# Nanobody substitutions against the ribonuclease 3 DRBM domain

Target, the DRBM domain of Gloeobacter violaceus ribonuclease 3: NHKSALQELTQKLAAGELPEYRLVDPGPPFRYEVWALGRLWGSGEGPSKKLAQQRAARGAYAALRS

Starting nanobody (numbered sequentially along the chain): QVQLVESGGGLAKPGGSLRLSCVATGTDSALSNKGWYRQAPGKDRELVAEIKIVGKINYADSVKGRFTISRDDAKNAVYLQMSDLKSEDTAVYYCNIGEKRGLQYPGGSAKYWGQGTRVTVSS

The predicted pose of the binder on its target:
């Protein structure tokens, strides 16, 4: 689960840091951005808020791993 | 103003050891990939070792088992412990810092290079 993986990674990078999911298009399709450490790391959209957030988290996790 | 200060280079005999250090300012250490590259005269610069934000470590085949990369985020530092040195390790060694800046910044990340520290391995 990319949301859990991203949360674990951000807390490792800065104690107590949690990803913040911001709804940027109320949809459908819903679009979310995910922010952490004061920076935008990913965005995603989908037919549900949950899926849009998961897709945003997947992009952020991939960016931080590369 | 990003600054990278490399140290620890010098002369070594075959079989000897050196420890390179690179201390950076002006970057977020926890959000940075860190690495060491080297360039011998007449050759292209090559990756020696890198440590990713997520902790994944990669080594060039020629140094596996002999060199160890490590980092200290509190000091914004990256280190290369070189052991069992060989003449083929003679090169200028460069610290590389790749800071992830997120999607709002062009290119998503910024790379910074040190000025290099010379390592000479000879009898």
């Amino acid at each position: 689960n990319h949301k859990s993986a991203l949360q674990e990674l951000t807390q490792k990078l800065a104690a107590g840091e949690l990803p913040e999911y911001r709804l940027v298009d109320p949809g459908p399709p819903f679009r979310y951005e995910v922010w952490a450490l004061g920076r935008l790391w990913g965005s995603g959209e989908g037919p549900s808020k949950k899926l849009a957030q998961q897709r945003a988290a997947r992009g952020a996790y991939a960016a931080l791993r590369s | 103003q990003v600054q990278l200060v490399e140290s620890g280079g010098g002369l070594a005999k075959p079989g000897g050891s050196l420890r390179l250090s690179c201390v950076a300012t002006g970057t977020d250490s926890a959000l940075s990939n860190k690495g060491w590259y080297r360039q011998a005269p007449g050759k292209d610069r090559e990756l020696v070792a890198e440590i990713k934000i997520v902790g994944k470590i990669n080594y060039a085949d020629s140094v596996k088992g002999r060199f160890t990369i490590s980092r200290d985020d509190a000091k914004n530092a990256v280190y290369l412990q070189m052991s069992d040195l060989k003449s083929e390790d003679t090169a200028v060694y460069y610290c590389n810092i790749g800071e992830k800046r997120g999607l709002q910044y062009p290119g998503g990340s910024a790379k910074y290079w040190g000025q290099g520290t010379r390592v000479t391995v000879s009898s």

All structures and effects on binding here are a prediction model's estimates, not measurements.

## Variant 1: I53L, R101F, L103I

Problem: How does the starting nanobody take I53L in CDR2 with R101F and L103I in CDR3?

Solution: Computed binding goes down sharply. Originally, I53 rests on target L13, R101 grazes target R39 and W41, and L103 lies along target L40 to G42. The variant cannot be placed reliably, and no single substitution can be blamed.

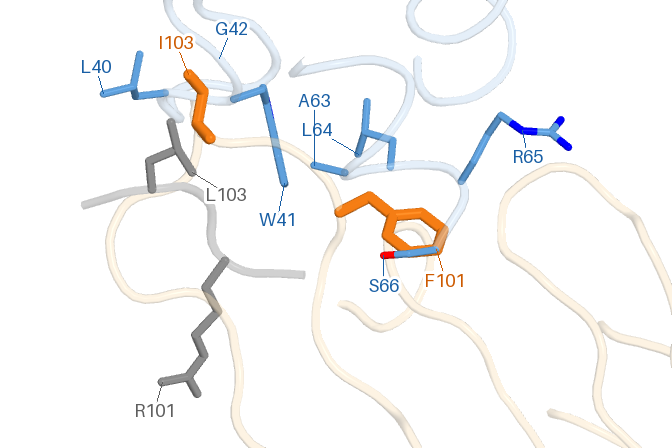
L103I and R101F overlaid on the earlier pose near target L40 to G42 and A63 to S66, with old side chains gray, new ones orange and target residues blue. Here and below, any dashes link polar atoms that lie close in one sampled model; the discussion ignores those that don't recur across predictions.

## Variant 2: D28Y, A30P, V54D

Problem: What follows from D28Y and A30P in CDR1, plus V54D in CDR2?

Solution: The calculation strongly disfavors them, and the pose becomes uncertain. D28 and A30 only brush the target, whereas V54 packs against target L9 and R65. Charge beside that leucine may be costly, though proline or tyrosine could also disturb CDR1.

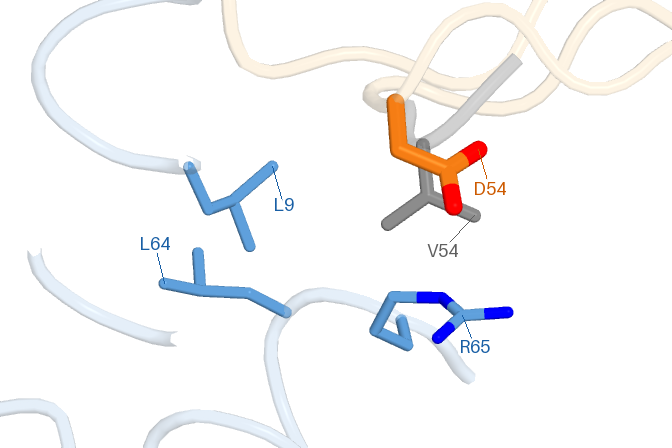
V54D with target L9, L64 and R65.

## Variant 3: D28N

Problem: Does removing a CDR1 charge with D28N matter?

Solution: Computed binding is essentially unchanged, so the starting design remains the running best. Both side chains only skim target R39, suggesting that the charge contributes little.

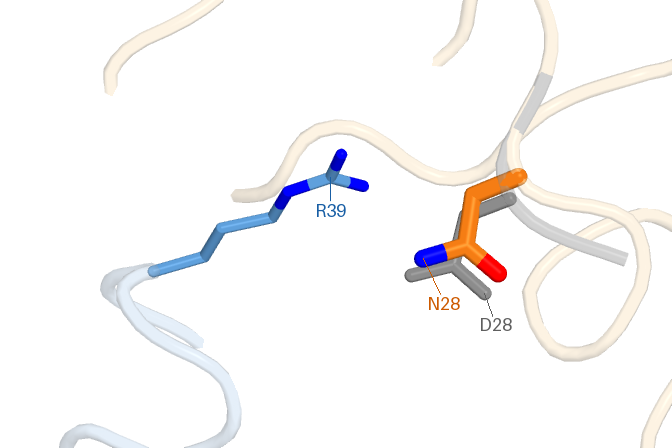
D28N with target R39.

## Variant 4: R101F

Problem: What does R101F do alone?

Solution: It is heavily disfavored by the calculation, leaving no dependable pose. R101's faint contact with target R39 and W41 does not explain so large an effect.

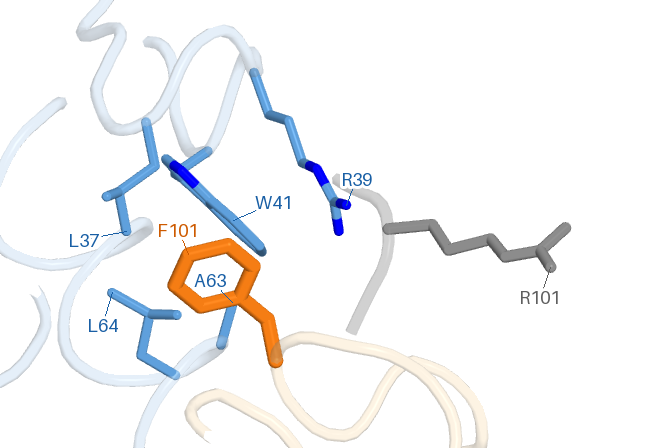
R101F overlaid on the earlier pose near target L37, R39 and W41.

## Variant 5: I53G

Problem: What happens when I53G removes a CDR2 side chain?

Solution: Computed binding goes down steeply, and placement becomes unreliable. Glycine cannot cover target L13 as isoleucine does, and may also loosen the loop.

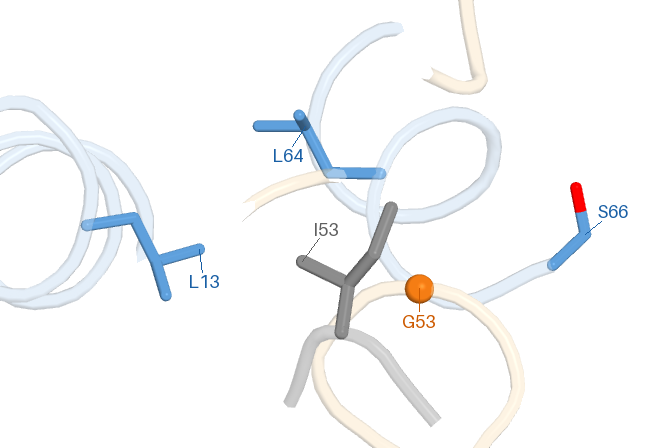
I53G with target L13, L64 and S66.

## Variant 6: R101L

Problem: How does an aliphatic side chain fare in R101L?

Solution: The calculation strongly disfavors it and finds no trustworthy pose. Leucine, like phenylalanine, lacks arginine's charged tip, which may matter beyond its light touch on target R39 and W41.

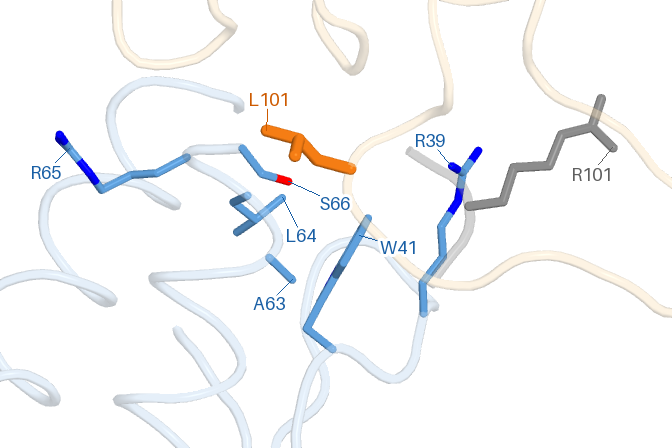
R101L overlaid on the earlier pose near target R39, W41 and A63 to S66.

## Variant 7: L31I, V54D, Q104M

Problem: What comes of altering all three loops with L31I, V54D and Q104M?

Solution: Computed binding goes far down, with no settled pose. Three packing sites change together: L31 on target L37, R39 and W41; V54 on target L9 and R65; and Q104 on target W35 and L40. V54D is again a suspect, but is not isolated.

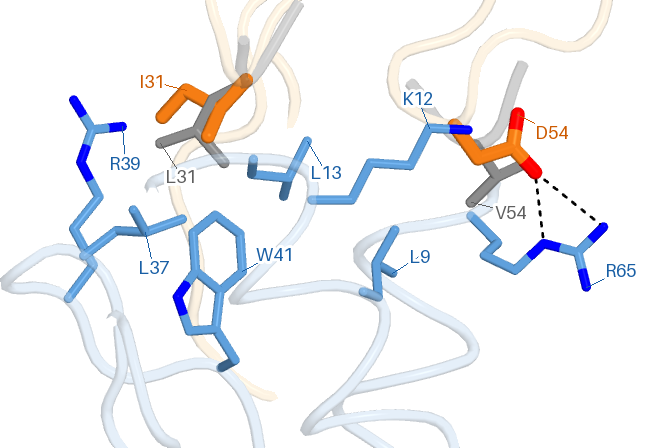
L31I and V54D with target L9, L37, R39, W41 and R65.

## Variant 8: L103S

Problem: How does the small, polar substitution L103S affect CDR3?

Solution: It is strongly disfavored by the calculation, and the pose is unresolved. L103 makes a backbone-to-backbone hydrogen bond with target L40 and packs along target L40, W41 and G42. Serine could still form that bond, so lost nonpolar bulk is the likelier cause.

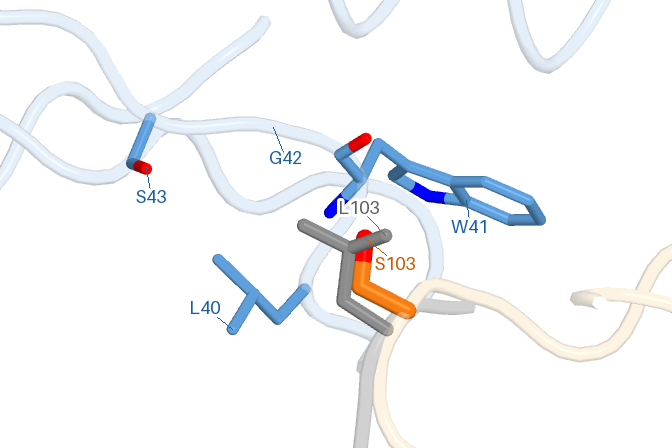
L103S with target L40 to S43.

## Variant 9: L31R

Problem: What does a positive charge do in CDR1 with L31R?

Solution: Computed binding goes down by a wide margin, and no reliable pose emerges. L31 nestles against target L37, R39 and W41. Arginine probably suits this largely greasy patch poorly and may repel target R39.

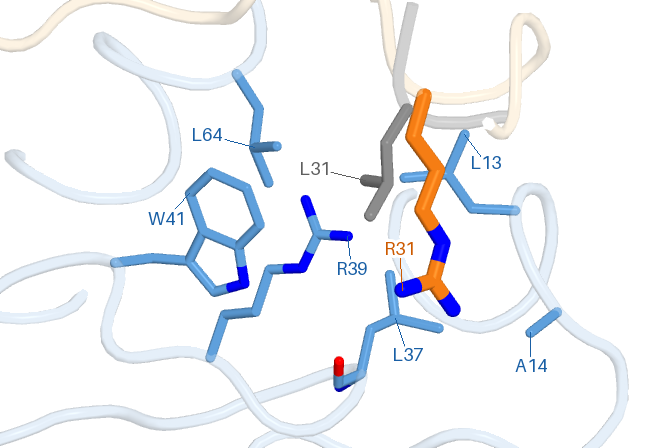
L31R overlaid on the earlier pose near target L37, R39 and W41.

## Variant 10: A30V

Problem: What is the effect of enlarging a CDR1 side chain with A30V?

Solution: The calculation favors it, and it becomes the running best. Alanine hardly reaches target L13, while valine packs against it, plausibly burying more nonpolar surface. Binder D28 also gains a salt bridge with target R39.

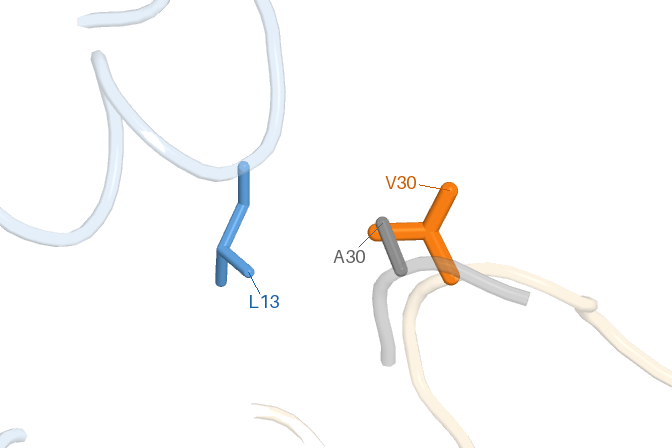
A30V with target L13.

## Variant 11: L103I

Problem: With V30 in place, what does L103I do?

Solution: Computed binding goes up, and the running best now carries A30V and L103I. Isoleucine keeps the backbone bond to target L40 and the packing along target L40 to G42. Its β-branching may suit an extended backbone pairing with this strand. The other changes do not explain the gain: target R39 loses its salt bridge to binder D28 and now lies close to the like-charged binder R101.

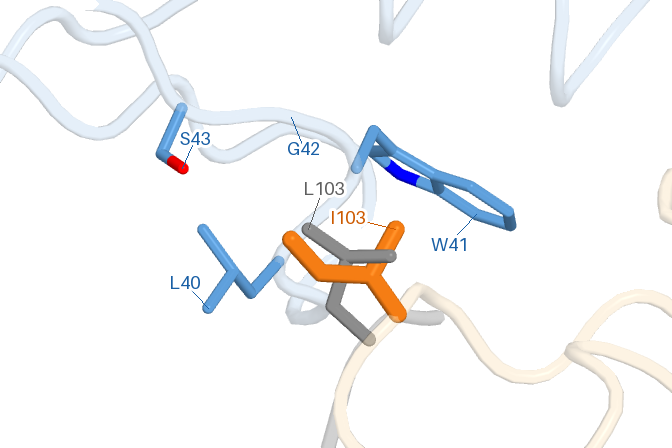
L103I with target L40 to S43.

## Variant 12: R101F

Problem: How does R101F fare now that binder R101 sits near target R39?

Solution: The calculation disfavors it heavily. Removing the neighboring positive charge should ease repulsion, yet the pose becomes uncertain. Arginine may help shape CDR3, though the contacts do not show this.

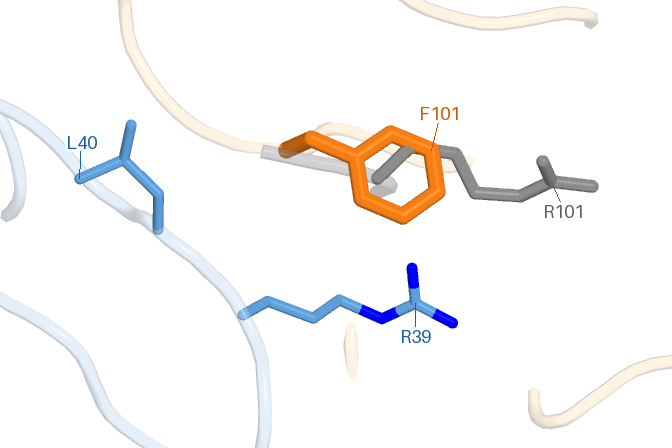
R101F with target R39 and L40.

## Variant 13: G102Y

Problem: What happens when G102Y adds a ring to CDR3?

Solution: Computed binding goes down sharply, without a credible pose. G102 just brushes target L40 and W41. Tyrosine may crowd that strand or prevent a backbone shape that glycine allows.

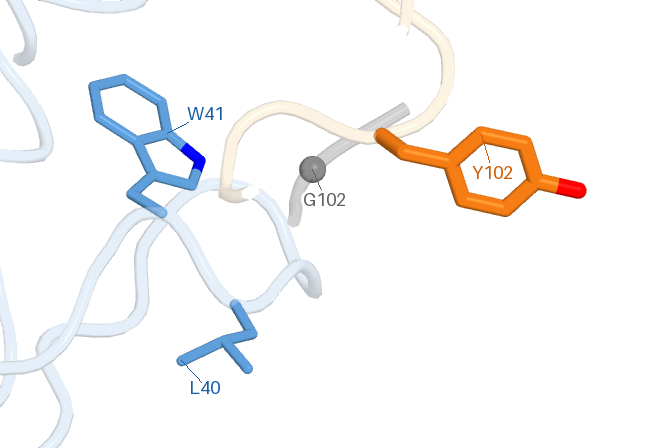
G102Y with target L40 and W41.

## Variant 14: G102F

Problem: Does G102F, lacking the hydroxyl, behave differently?

Solution: It too is strongly disfavored by the calculation and cannot be placed reliably. The difficulty beside target L40 and W41 therefore seems to be ring bulk or the loss of glycine.

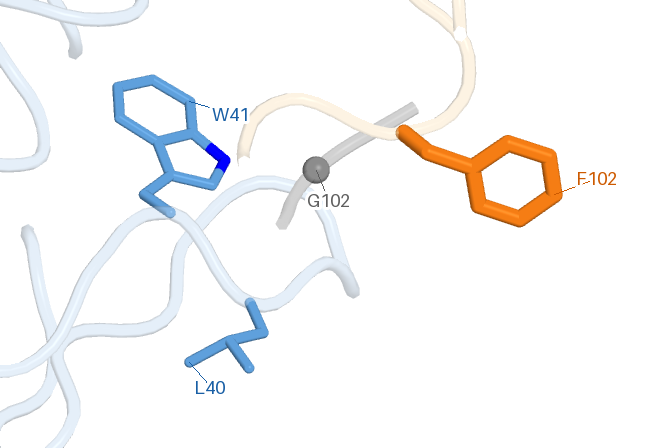
G102F with target L40 and W41.

## Variant 15: Q104R

Problem: What does the longer, charged side chain of Q104R bring to CDR3?

Solution: Computed binding goes down a great deal. In the running best, Q104 packs on target L40. Arginine retains that contact, packs on target W35 and forms a salt bridge with target E33. These contacts do not explain the drop; more contacts need not mean a better design.

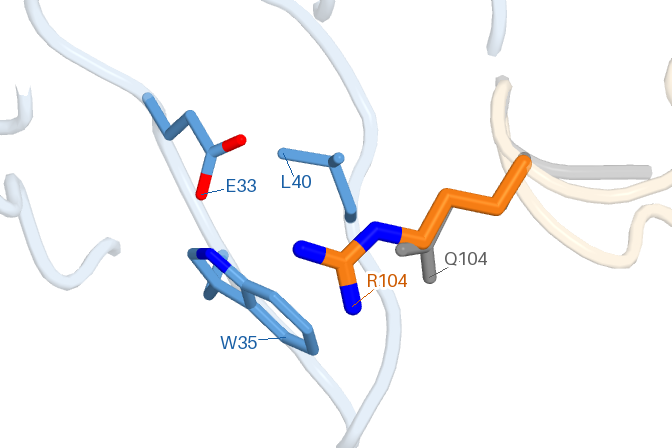
Q104R with target E33, W35 and L40.

## Variant 16: K100M

Problem: How does CDR3 respond to the similarly shaped but neutral K100M?

Solution: The calculation strongly disfavors it, leaving the pose in doubt. K100 bonds through its backbone to target R39, lies against target W41 and hydrogen-bonds to target S66. Methionine could mimic the packing but lacks the amino group, which suggests that lysine's polar tip matters.

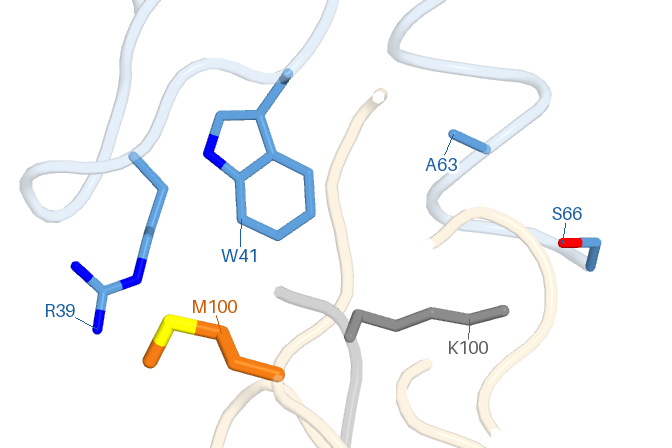
K100M with target R39, W41 and S66.

## Variant 17: R101A

Problem: What about trimming the side chain with R101A?

Solution: Computed binding goes down steeply, again with no dependable pose, although a like charge near target R39 is removed. Small, aliphatic and aromatic replacements all fare badly, pointing to arginine's charge or polarity rather than a simple size limit.

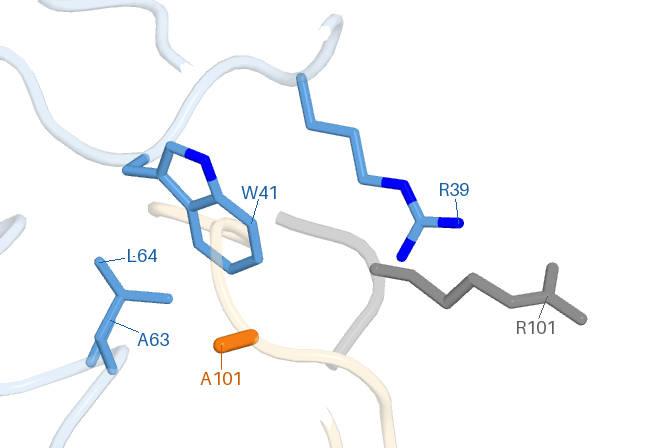
R101A overlaid on the earlier pose near target R39, W41, A63 and L64.

## Variant 18: D28N, K56E, K111D

Problem: What results from changing a charge in each loop with D28N, K56E and K111D?

Solution: The set is favored by the calculation, and all three join the running best. N28 grazes target R39 as D28 does. K56 has no persistent target contact, while E56 lightly touches target R65. Position 111 makes no lasting contact either way. A more negative binder may suit this arginine-bearing surface, but no single substitution can be credited.

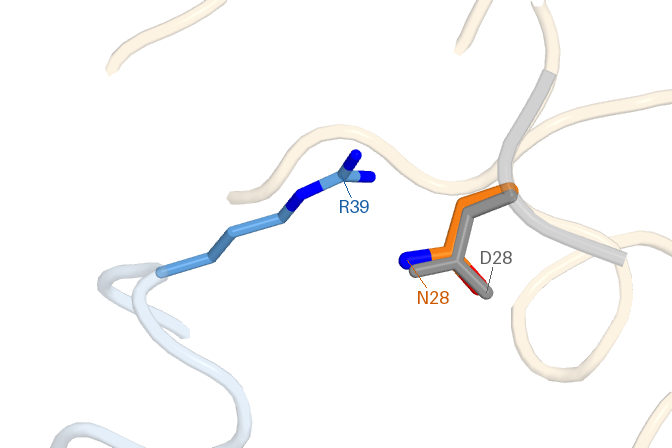
D28N with target R39.

## Variant 19: I53L, N58K, Q104G

Problem: How do I53L and N58K in CDR2 combine with Q104G in CDR3?

Solution: Computed binding stays about level, and the running best is retained. L53 packs on target L13 as I53 does, position 58 stays out of steady contact, and G104 gives up the packing on target L40. Binder K52 and K100 gain packing on target S66 and L64, respectively, so gains and losses may cancel.

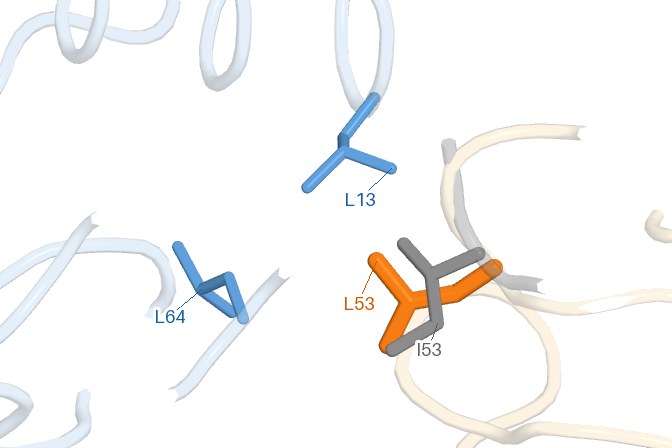
I53L with target L13 and L64.

## The final design

The overall best is variant 18, carrying D28N, A30V, K56E, L103I and K111D. Its computed binding is far above that of the start, and its interface is predicted with confidence.

Final sequence: QVQLVESGGGLAKPGGSLRLSCVATGTNSVLSNKGWYRQAPGKDRELVAEIKIVGEINYADSVKGRFTISRDDAKNAVYLQMSDLKSEDTAVYYCNIGEKRGIQYPGGSADYWGQGTRVTVSS

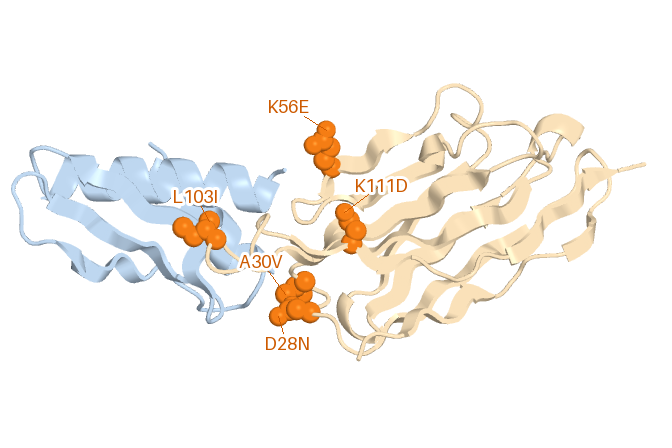
The whole final complex, with the target pale blue, the binder pale orange and side chains that differ from the start as orange spheres.

## What this target wants

Along the target strand from R39 to G42, the predictions favor backbone hydrogen bonds from binder positions 100 and 103. They favor isoleucine at 103 and lysine at 100, which also reaches target W41 and S66. Binder E99 pairs with target R39 and binder N33 bonds to the backbone of target S66, though neither is varied here.

Elsewhere, the predictions favor aliphatic side chains: leucine at binder position 31 against target L37, R39 and W41, valine at 30 and isoleucine or perhaps leucine at 53 near target L13, and valine at 54 against target L9 and R65. Acidic residues at 56 and 111 are favored as part of a set with N28.

The calculation argues for keeping binder R101 and G102 despite their unremarkable contacts. It disfavors nonpolar replacements at 101, aromatic rings at 102, methionine at 100, serine at 103, glycine at 53, and arginine at 31 or 104. Aspartate at 54 is also suspect, though it appears only in combinations.